Designing a nanobody against the carboxysome shell protein CcmK

The target is the carboxysome shell protein CcmK from Cyanophyceae.

Target sequence: MTIAIGMVQVKGYPSALQVADGMVKAAQVTVVSCESIGAAYWTVVIRGDVAEVNAAVAAGIDAVRSVHGGEVVSHQIIARPEGNLEPVLPINPDAAARLDDYLL

Starting nanobody, numbered sequentially along its chain: QVQLQESGGGLVQPGGSLRLSCAASGSTSSIEIMGWYRQVPGKERELVATINTDDDAAFADSARGRFTISRGNAKNTVYLQMNNLKPEDTAVYYCWSLESGRGSPRTWGQGTQVTVSS

Structure prediction before any mutation:
């Protein structure tokens, strides 16, 4: 188990795409969830080694700050998640399989 | 506001060691993560190591086993100990920090050159 989890919450879907793009370009991480509460706030969730997640979250924030009007609401890093955290986190273990839904 | 200053770079022979320092000043109590990137001219930046406020160190694959990262007693200085250096480790090493709170962009140092040559 032992995979770190990173989360960046932003305002607006275009910023969520910039976060996801910035994260995967900067580090070896997997986006496992990109979900919203309502239409306004989007949370991008990643998995990877602790160092990669640390760097990816930071890069995602940088990427949104480079976009006019970009706004980061919050971020979080869980370096060593306990095994029982997965049921309470917005983590979708099938996120890679669902990527095909976005490529229609 | 956080400011970062790197030091400790230089010329070293293969197999040698260097210790890089990154000194943080300003509002340092807000720092959540500090880390190191390196860049070979003409190539993309490569992650090296990170350390959090609990002194949990983490490394990219290229650094694992040869490098260590630690924090000084005052918590404002981070050290990258690089051992068994190889010519492939030649790069400019940049320190960076991520502050807690919402939406703060990373702070970067100026960079310090490490050259490993026979």
């Amino acid at each position: 188990m032992t995979i770190a989890i990173g989360m960046v919450q932003v305002k607006g879907y275009p910023s969520a795409l910039q976060v996801a793009d910035g994260m995967v370009k900067a580090a070896q991480v997997t986006v496992v969830s990109c979900e919203s509460i309502g239409a306004a706030y989007w949370t991008v969730v990643i998995r990877g080694d602790v160092a990669e997640v640390n760097a990816a979250v930071a890069a995602g924030i940088d990427a949104v700050r480079s976009v006019h009007g970009g706004e980061v609401v919050s971020h979080q890093i869980i370096a060593r998640p306990e095994g029982n955290l997965e049921p309470v986190l917005p983590i979708n273990p099938d996120a890679a399989a669902r990527l095909d839904d976005y490529l229609l | 506001q956080v400011q970062l200053q790197e030091s400790g770079g230089g010329l070293v022979q293969p197999g040698g060691s260097l210790r890089l320092s990154c000194a943080a000043s300003g509002s340092t109590s807000s720092i959540e993560i500090m880390g190191w990137y390196r860049q070979v001219p003409g190539k993309e930046r490569e992650l090296v190591a990170t350390i959090n406020t609990d002194d949990d160190a983490a490394f990219a694959d290229s650094a694992r086993g040869r490098f260590t990262i630690s924090r000084g007693n005052a918590k404002n200085t981070v050290y990258l100990q690089m051992n068994n250096l190889k010519p492939e480790d030649t790069a400019v090493y940049y320190c960076w920090s991520l502050e807690s709170g919402r939406g703060s962009p990373r702070t970067w140092g100026q960079g310090t050159q490490v050259t490993v040559s026979s």

All structures and outcomes described here come from computer prediction, and none from experiment.

What happens when E32D shortens an acidic side chain in the binder's CDR1? The design is predicted to bind much more weakly than its parent, the best design so far. Glu32 forms a hydrogen bond with the target's His75, whereas the variant has no reliable pose. Aspartate keeps the charge, so reach is probably what matters.

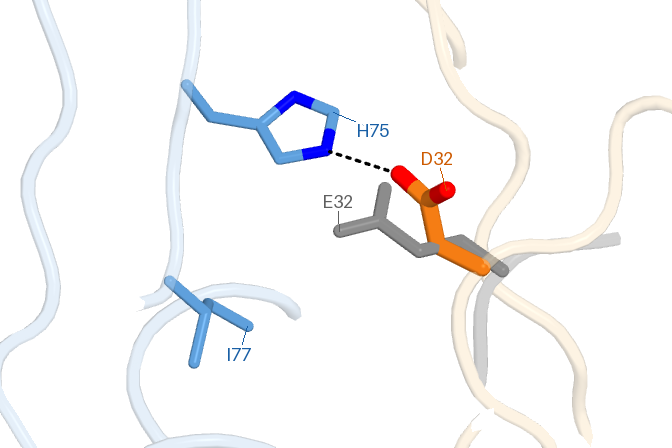
Close-up of E32D near the target's His75 and Ile77, with the old side chain gray, the new one orange and target residues blue. Each close-up shows one of several predicted models, with close polar atoms joined by dashes; the text follows the consensus of the predictions, so the two can differ.

How does D56S, in CDR2, fare? It ranks worse. The parent's Asp56 makes a salt bridge with the target's Arg80, which uncharged serine cannot do. That loss may be why the variant cannot be placed with confidence.

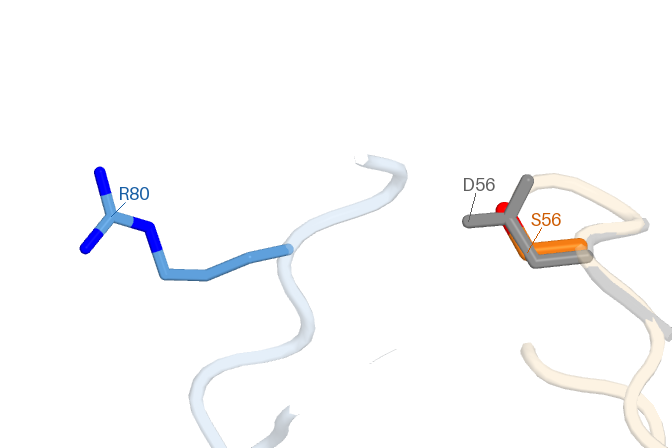
Close-up of D56S with the target's Arg80.

What does G101N do in CDR3? It is predicted to be neutral. Gly101 only grazes the target's His75, and asparagine finds no lasting partner, so little seems to be at stake.

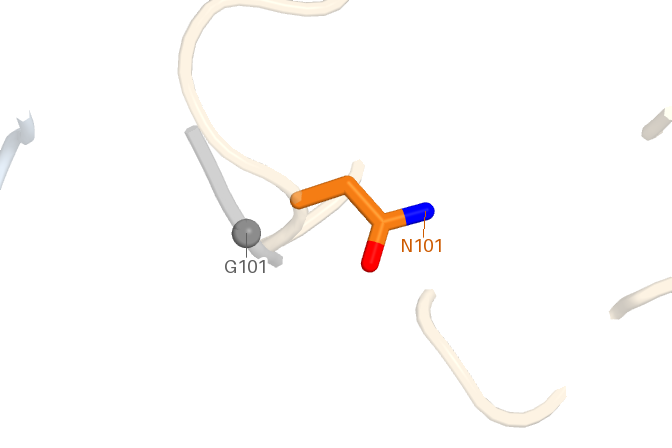
Close-up of G101N, with no target residue near enough to draw.

What about L98Q, also in CDR3? The predicted effect is strongly negative. Leu98 rests against Ala58 on a target helix, and with glutamine the complex has no dependable pose. A polar amide is probably a poor partner for this nonpolar surface.

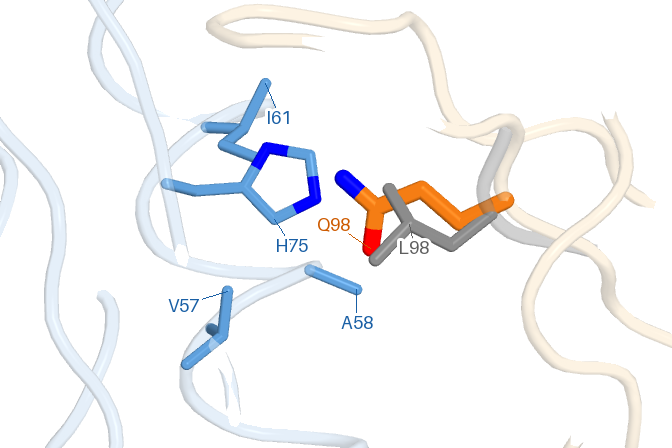
L98Q laid onto the parent's pose, beside the target's Val57, Ala58, Ile61 and His75.

How does G101S compare with the parent? It ranks about the same. Like asparagine, serine gives up glycine's faint touch on the target's His75 and makes no stable contact, suggesting that this position contributes little.

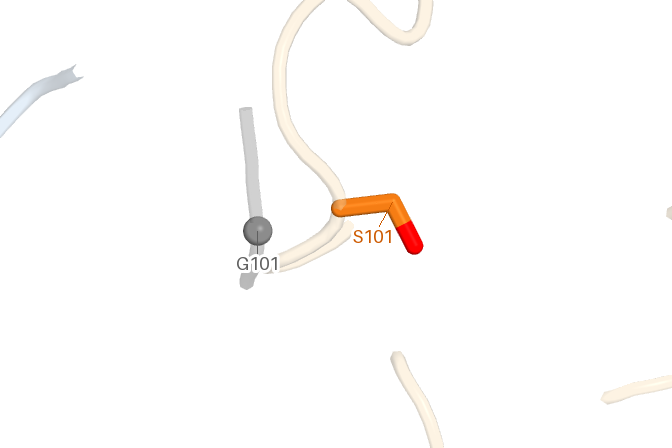
Close-up of G101S, with no target residue in drawing range.

What follows when S104M puts a longer side chain into CDR3? The predicted effect is neutral. Serine and methionine both just brush the target's Ile61, so the added nonpolar bulk apparently finds little use. The parent is still the starting sequence.

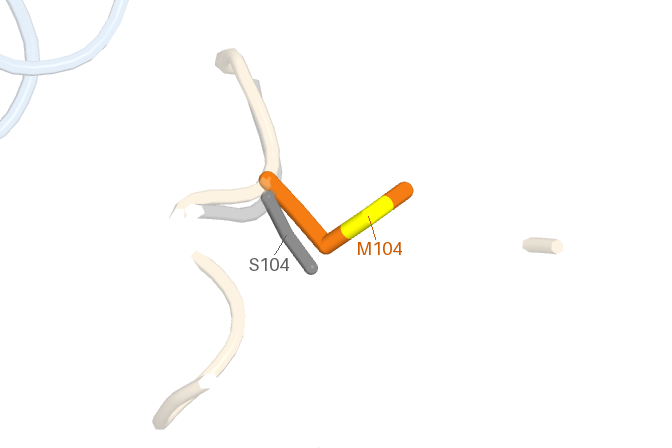
Close-up of S104M, with no target residue close enough to show.

What is the effect of T53S, which removes a methyl group in CDR2? It is predicted to be beneficial, and this design becomes the parent. Neither threonine nor serine holds a consistent contact with the target, so the contacts do not explain the gain.

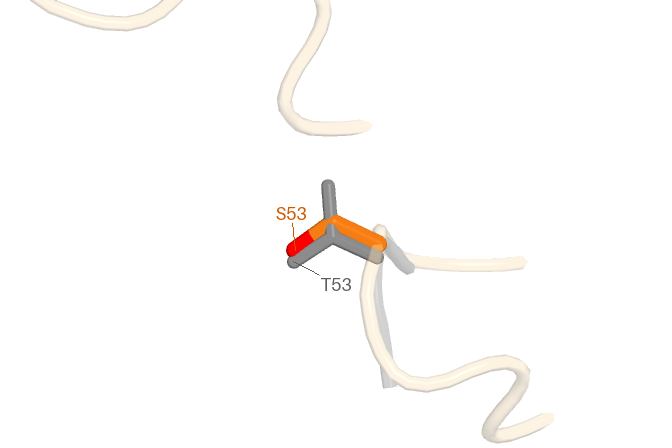
Close-up of T53S, with no target residue near enough to appear.

How does R106F, trading a charge for an aromatic ring in CDR3, turn out? The design is predicted to bind much more tightly, and the substitution is carried forward. Arg106 lies against the target's Ala58 and Asp62, holding the latter through a salt bridge and a backbone hydrogen bond. Phe106 gives up those bonds but spreads over Ala58, Ile61, Asp62 and Arg65.

The binder also shifts. Its framework now engages the target's Asp62, with Tyr37 adding packing and a hydrogen bond and Arg45 a salt bridge. Meanwhile, the binder's Leu47 leaves the target's Ala51 and Glu52, and its Thr50 loses a hydrogen bond to the target's Asn54. The gain plausibly comes from the ring covering nonpolar helix surface while the framework takes over pairing with the acid.

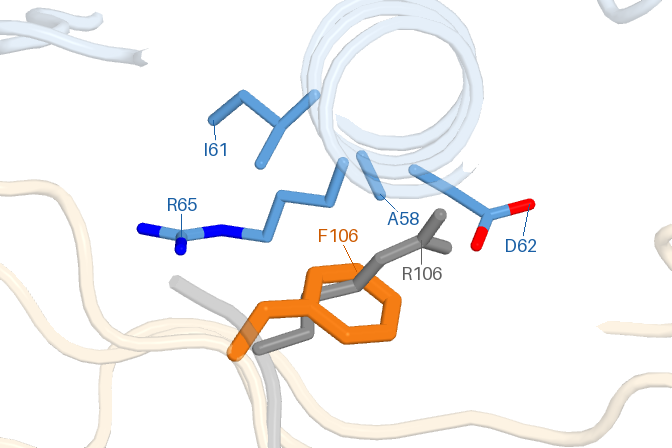
R106F with the old binder laid onto the new pose, beside the target's Ala58, Ile61, Asp62 and Arg65.

What does I33L, a change of branching in CDR1, bring? It ranks better and joins the parent. Both side chains lean on the target's Asn54. Elsewhere, the binder's Arg45 gains packing against the target's Asp62 as Phe106 loses it, and the binder's Asn52 leaves Asn54. Leucine's shape may let the interface settle more comfortably.

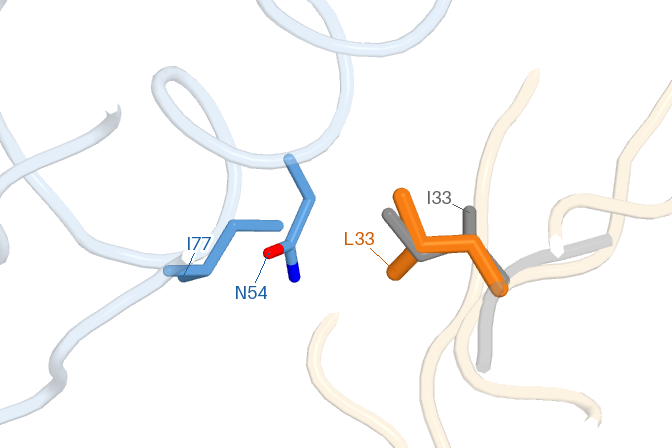
Close-up of I33L with the target's Asn54 and Ile77.

Where does F106I leave the design? It is predicted to bind much more weakly. Isoleucine keeps contact with the target's Ile61 and Arg65 and adds a backbone hydrogen bond to Arg65, but no longer reaches Ala58. The binder's Arg45 also loses its packing on Asp62. Being hydrophobic is apparently not enough here.

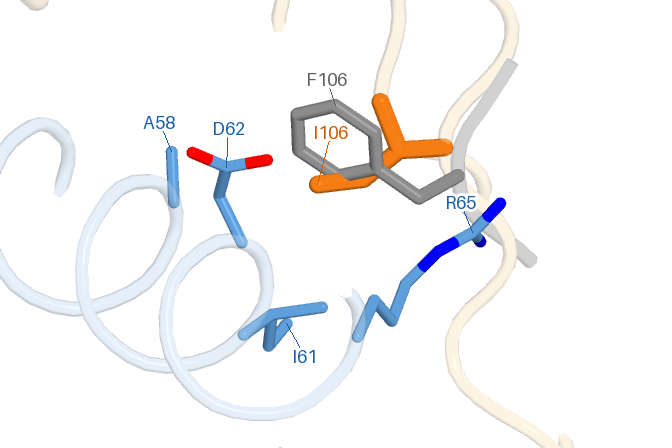
Close-up of F106I with the target's Ala58, Ile61, Asp62 and Arg65.

What happens when L98F brings a ring to another CDR3 position? It is predicted to be strongly deleterious. In the parent's present pose, Leu98 nestles against the target's Ile61 and His75, while the variant yields no trustworthy arrangement. The ring may be too bulky for this space.

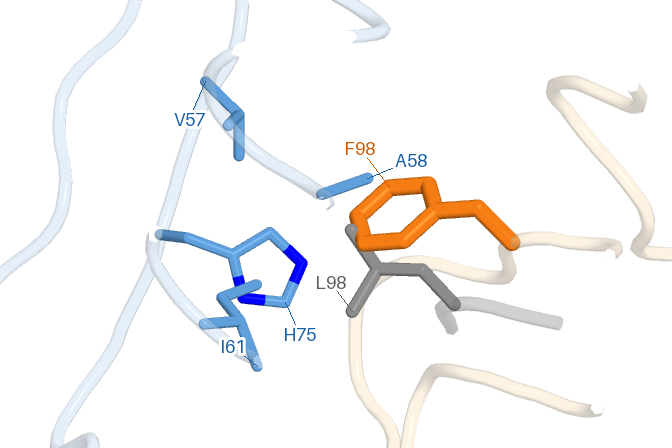
Close-up of L98F with the target's Val57, Ala58, Ile61 and His75.

How does the polar substitution F106Q fare? It ranks worse. Glutamine touches and hydrogen-bonds to the target's Arg65 but gives up phenylalanine's contacts with Ala58 and Ile61. The binder's Tyr37 moves its hydrogen bond from Asp62 to the backbone of Ala58. The penalty is smaller than with isoleucine, perhaps because the side-chain bond partly compensates.

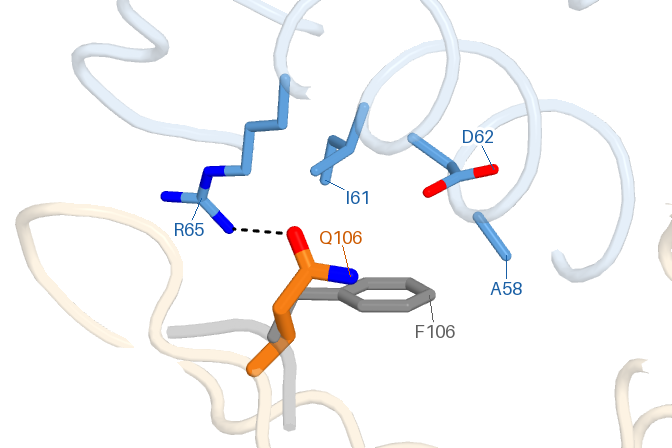
Close-up of F106Q with the target's Ala58, Ile61, Asp62 and Arg65.

What does L33S do in CDR1? The predicted effect is strongly negative. Leucine's contact with the target's Asn54 disappears, as does the packing of the binder's Arg45 on Asp62. Serine is probably too short to bridge the gap.

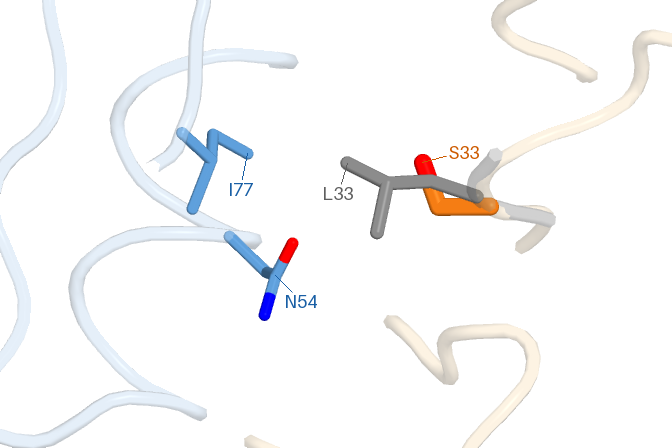
Close-up of L33S with the target's Asn54 and Ile77.

What results when G103T adds a side chain in CDR3? The design ranks far worse. In the parent, the backbone of Gly103 hydrogen-bonds to that of Val73 on a target strand, whereas threonine only skims Val72 and Val73. The pose moves, the binder's Ser104 loses its hydrogen bonds to the target's His75, and Arg45 loses its packing on Asp62. Glycine's compactness and flexibility probably let the loop lie along the strand.

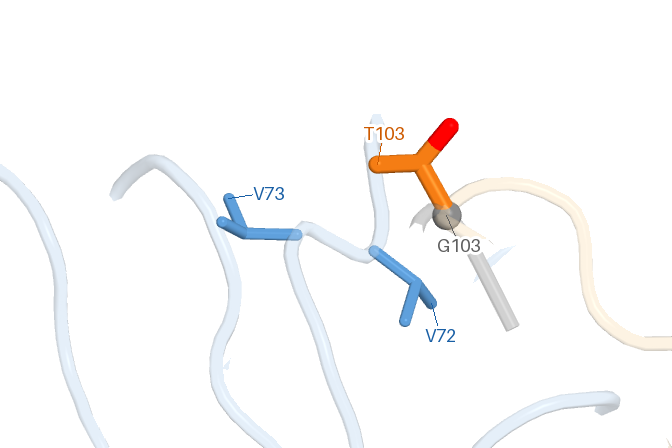
Close-up of G103T with the target's Val72 and Val73.

How does L33T compare with the parent? It is predicted to bind much more weakly. Threonine makes only glancing contact with the target's Asn54. The binder's Asn52 returns to that residue, but Arg45 again loses its packing on Asp62. As with serine, a short polar side chain seems unable to replace leucine.

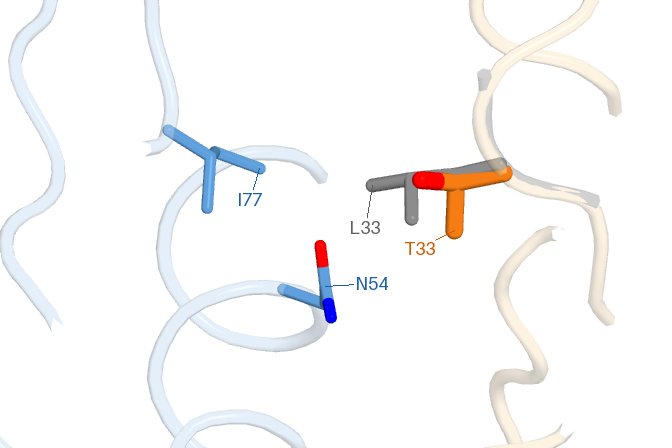
Close-up of L33T with the target's Asn54 and Ile77.

What is the effect of D56V in CDR2? It is predicted to be strongly deleterious, and no reliable pose emerges. Asp56 now sits against the target's Val50 and Ala51, nonpolar neighbors that might seem to suit valine, so the contacts do not explain the result. Since serine also ranks below aspartate, the acid may help shape the loop.

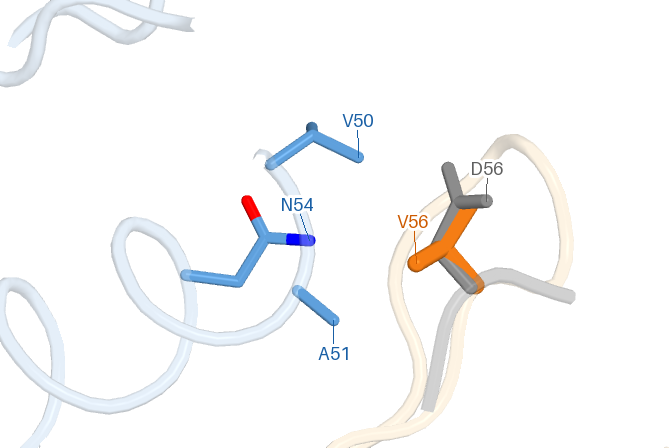
D56V laid onto the parent's pose, beside the target's Val50, Ala51 and Asn54.

What does L98P do in CDR3? It ranks far worse. Leu98 fits against the target's Ile61 and His75, while the proline variant has no settled placement. Proline has less reach and restricts the backbone, and either could disrupt the fit.

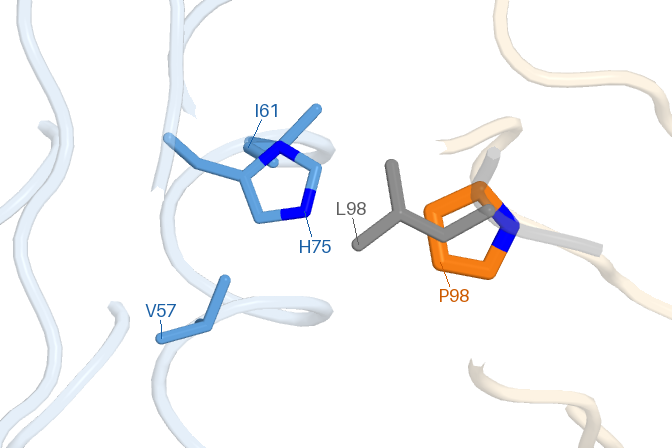
L98P laid onto the parent's pose, beside the target's Val57, Ile61 and His75.

The best design overall carries I33L+T53S+R106F. It is predicted to bind much more tightly than the starting nanobody, with a confidently modelled interface.

Final sequence: QVQLQESGGGLVQPGGSLRLSCAASGSTSSIELMGWYRQVPGKERELVATINSDDDAAFADSARGRFTISRGNAKNTVYLQMNNLKPEDTAVYYCWSLESGRGSPFTWGQGTQVTVSS

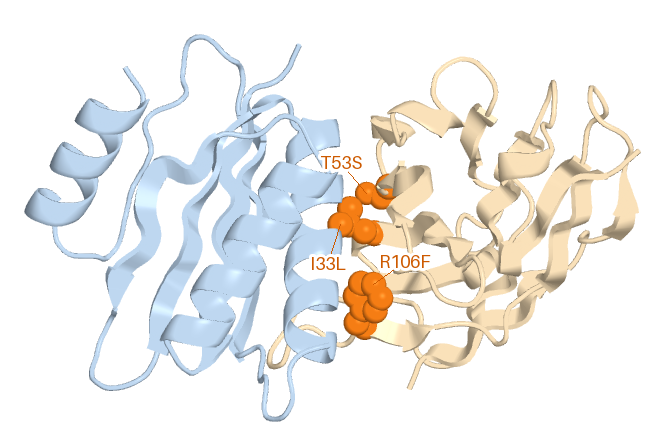
The whole final complex, with the target pale blue, the binder pale orange and side chains that differ from the start as orange spheres.

What, then, does this target want from a binder? The predictions favor nonpolar cover for its helix around Ala58 and Ile61: an aromatic ring at binder position 106 and leucine at 98, with Trp96 alongside. They also favor leucine at 33 against the target's Asn54. In the best model, the framework's Tyr37 and Arg45 supply polar partners for the target's Asp62, though neither is tested by substitution.

Along the target's strand, the predictions favor Gly103 pairing with the backbone of Val73, and the full length of Glu32 reaching His75. The binder's Ser104 also bonds to His75, so its tolerance of methionine in the earlier pose may no longer hold. In CDR2, Asp56 and Ser53 are preferred for less clear reasons, while position 101 in CDR3 accepts serine or asparagine in the starting design.

The predictions argue against shortening the side chains at 32 or 33, adding bulk at 103, or replacing Asp56, Leu98 or Phe106 with the alternatives tried. Matching charge or hydrophobicity alone appears insufficient, because length and shape matter too.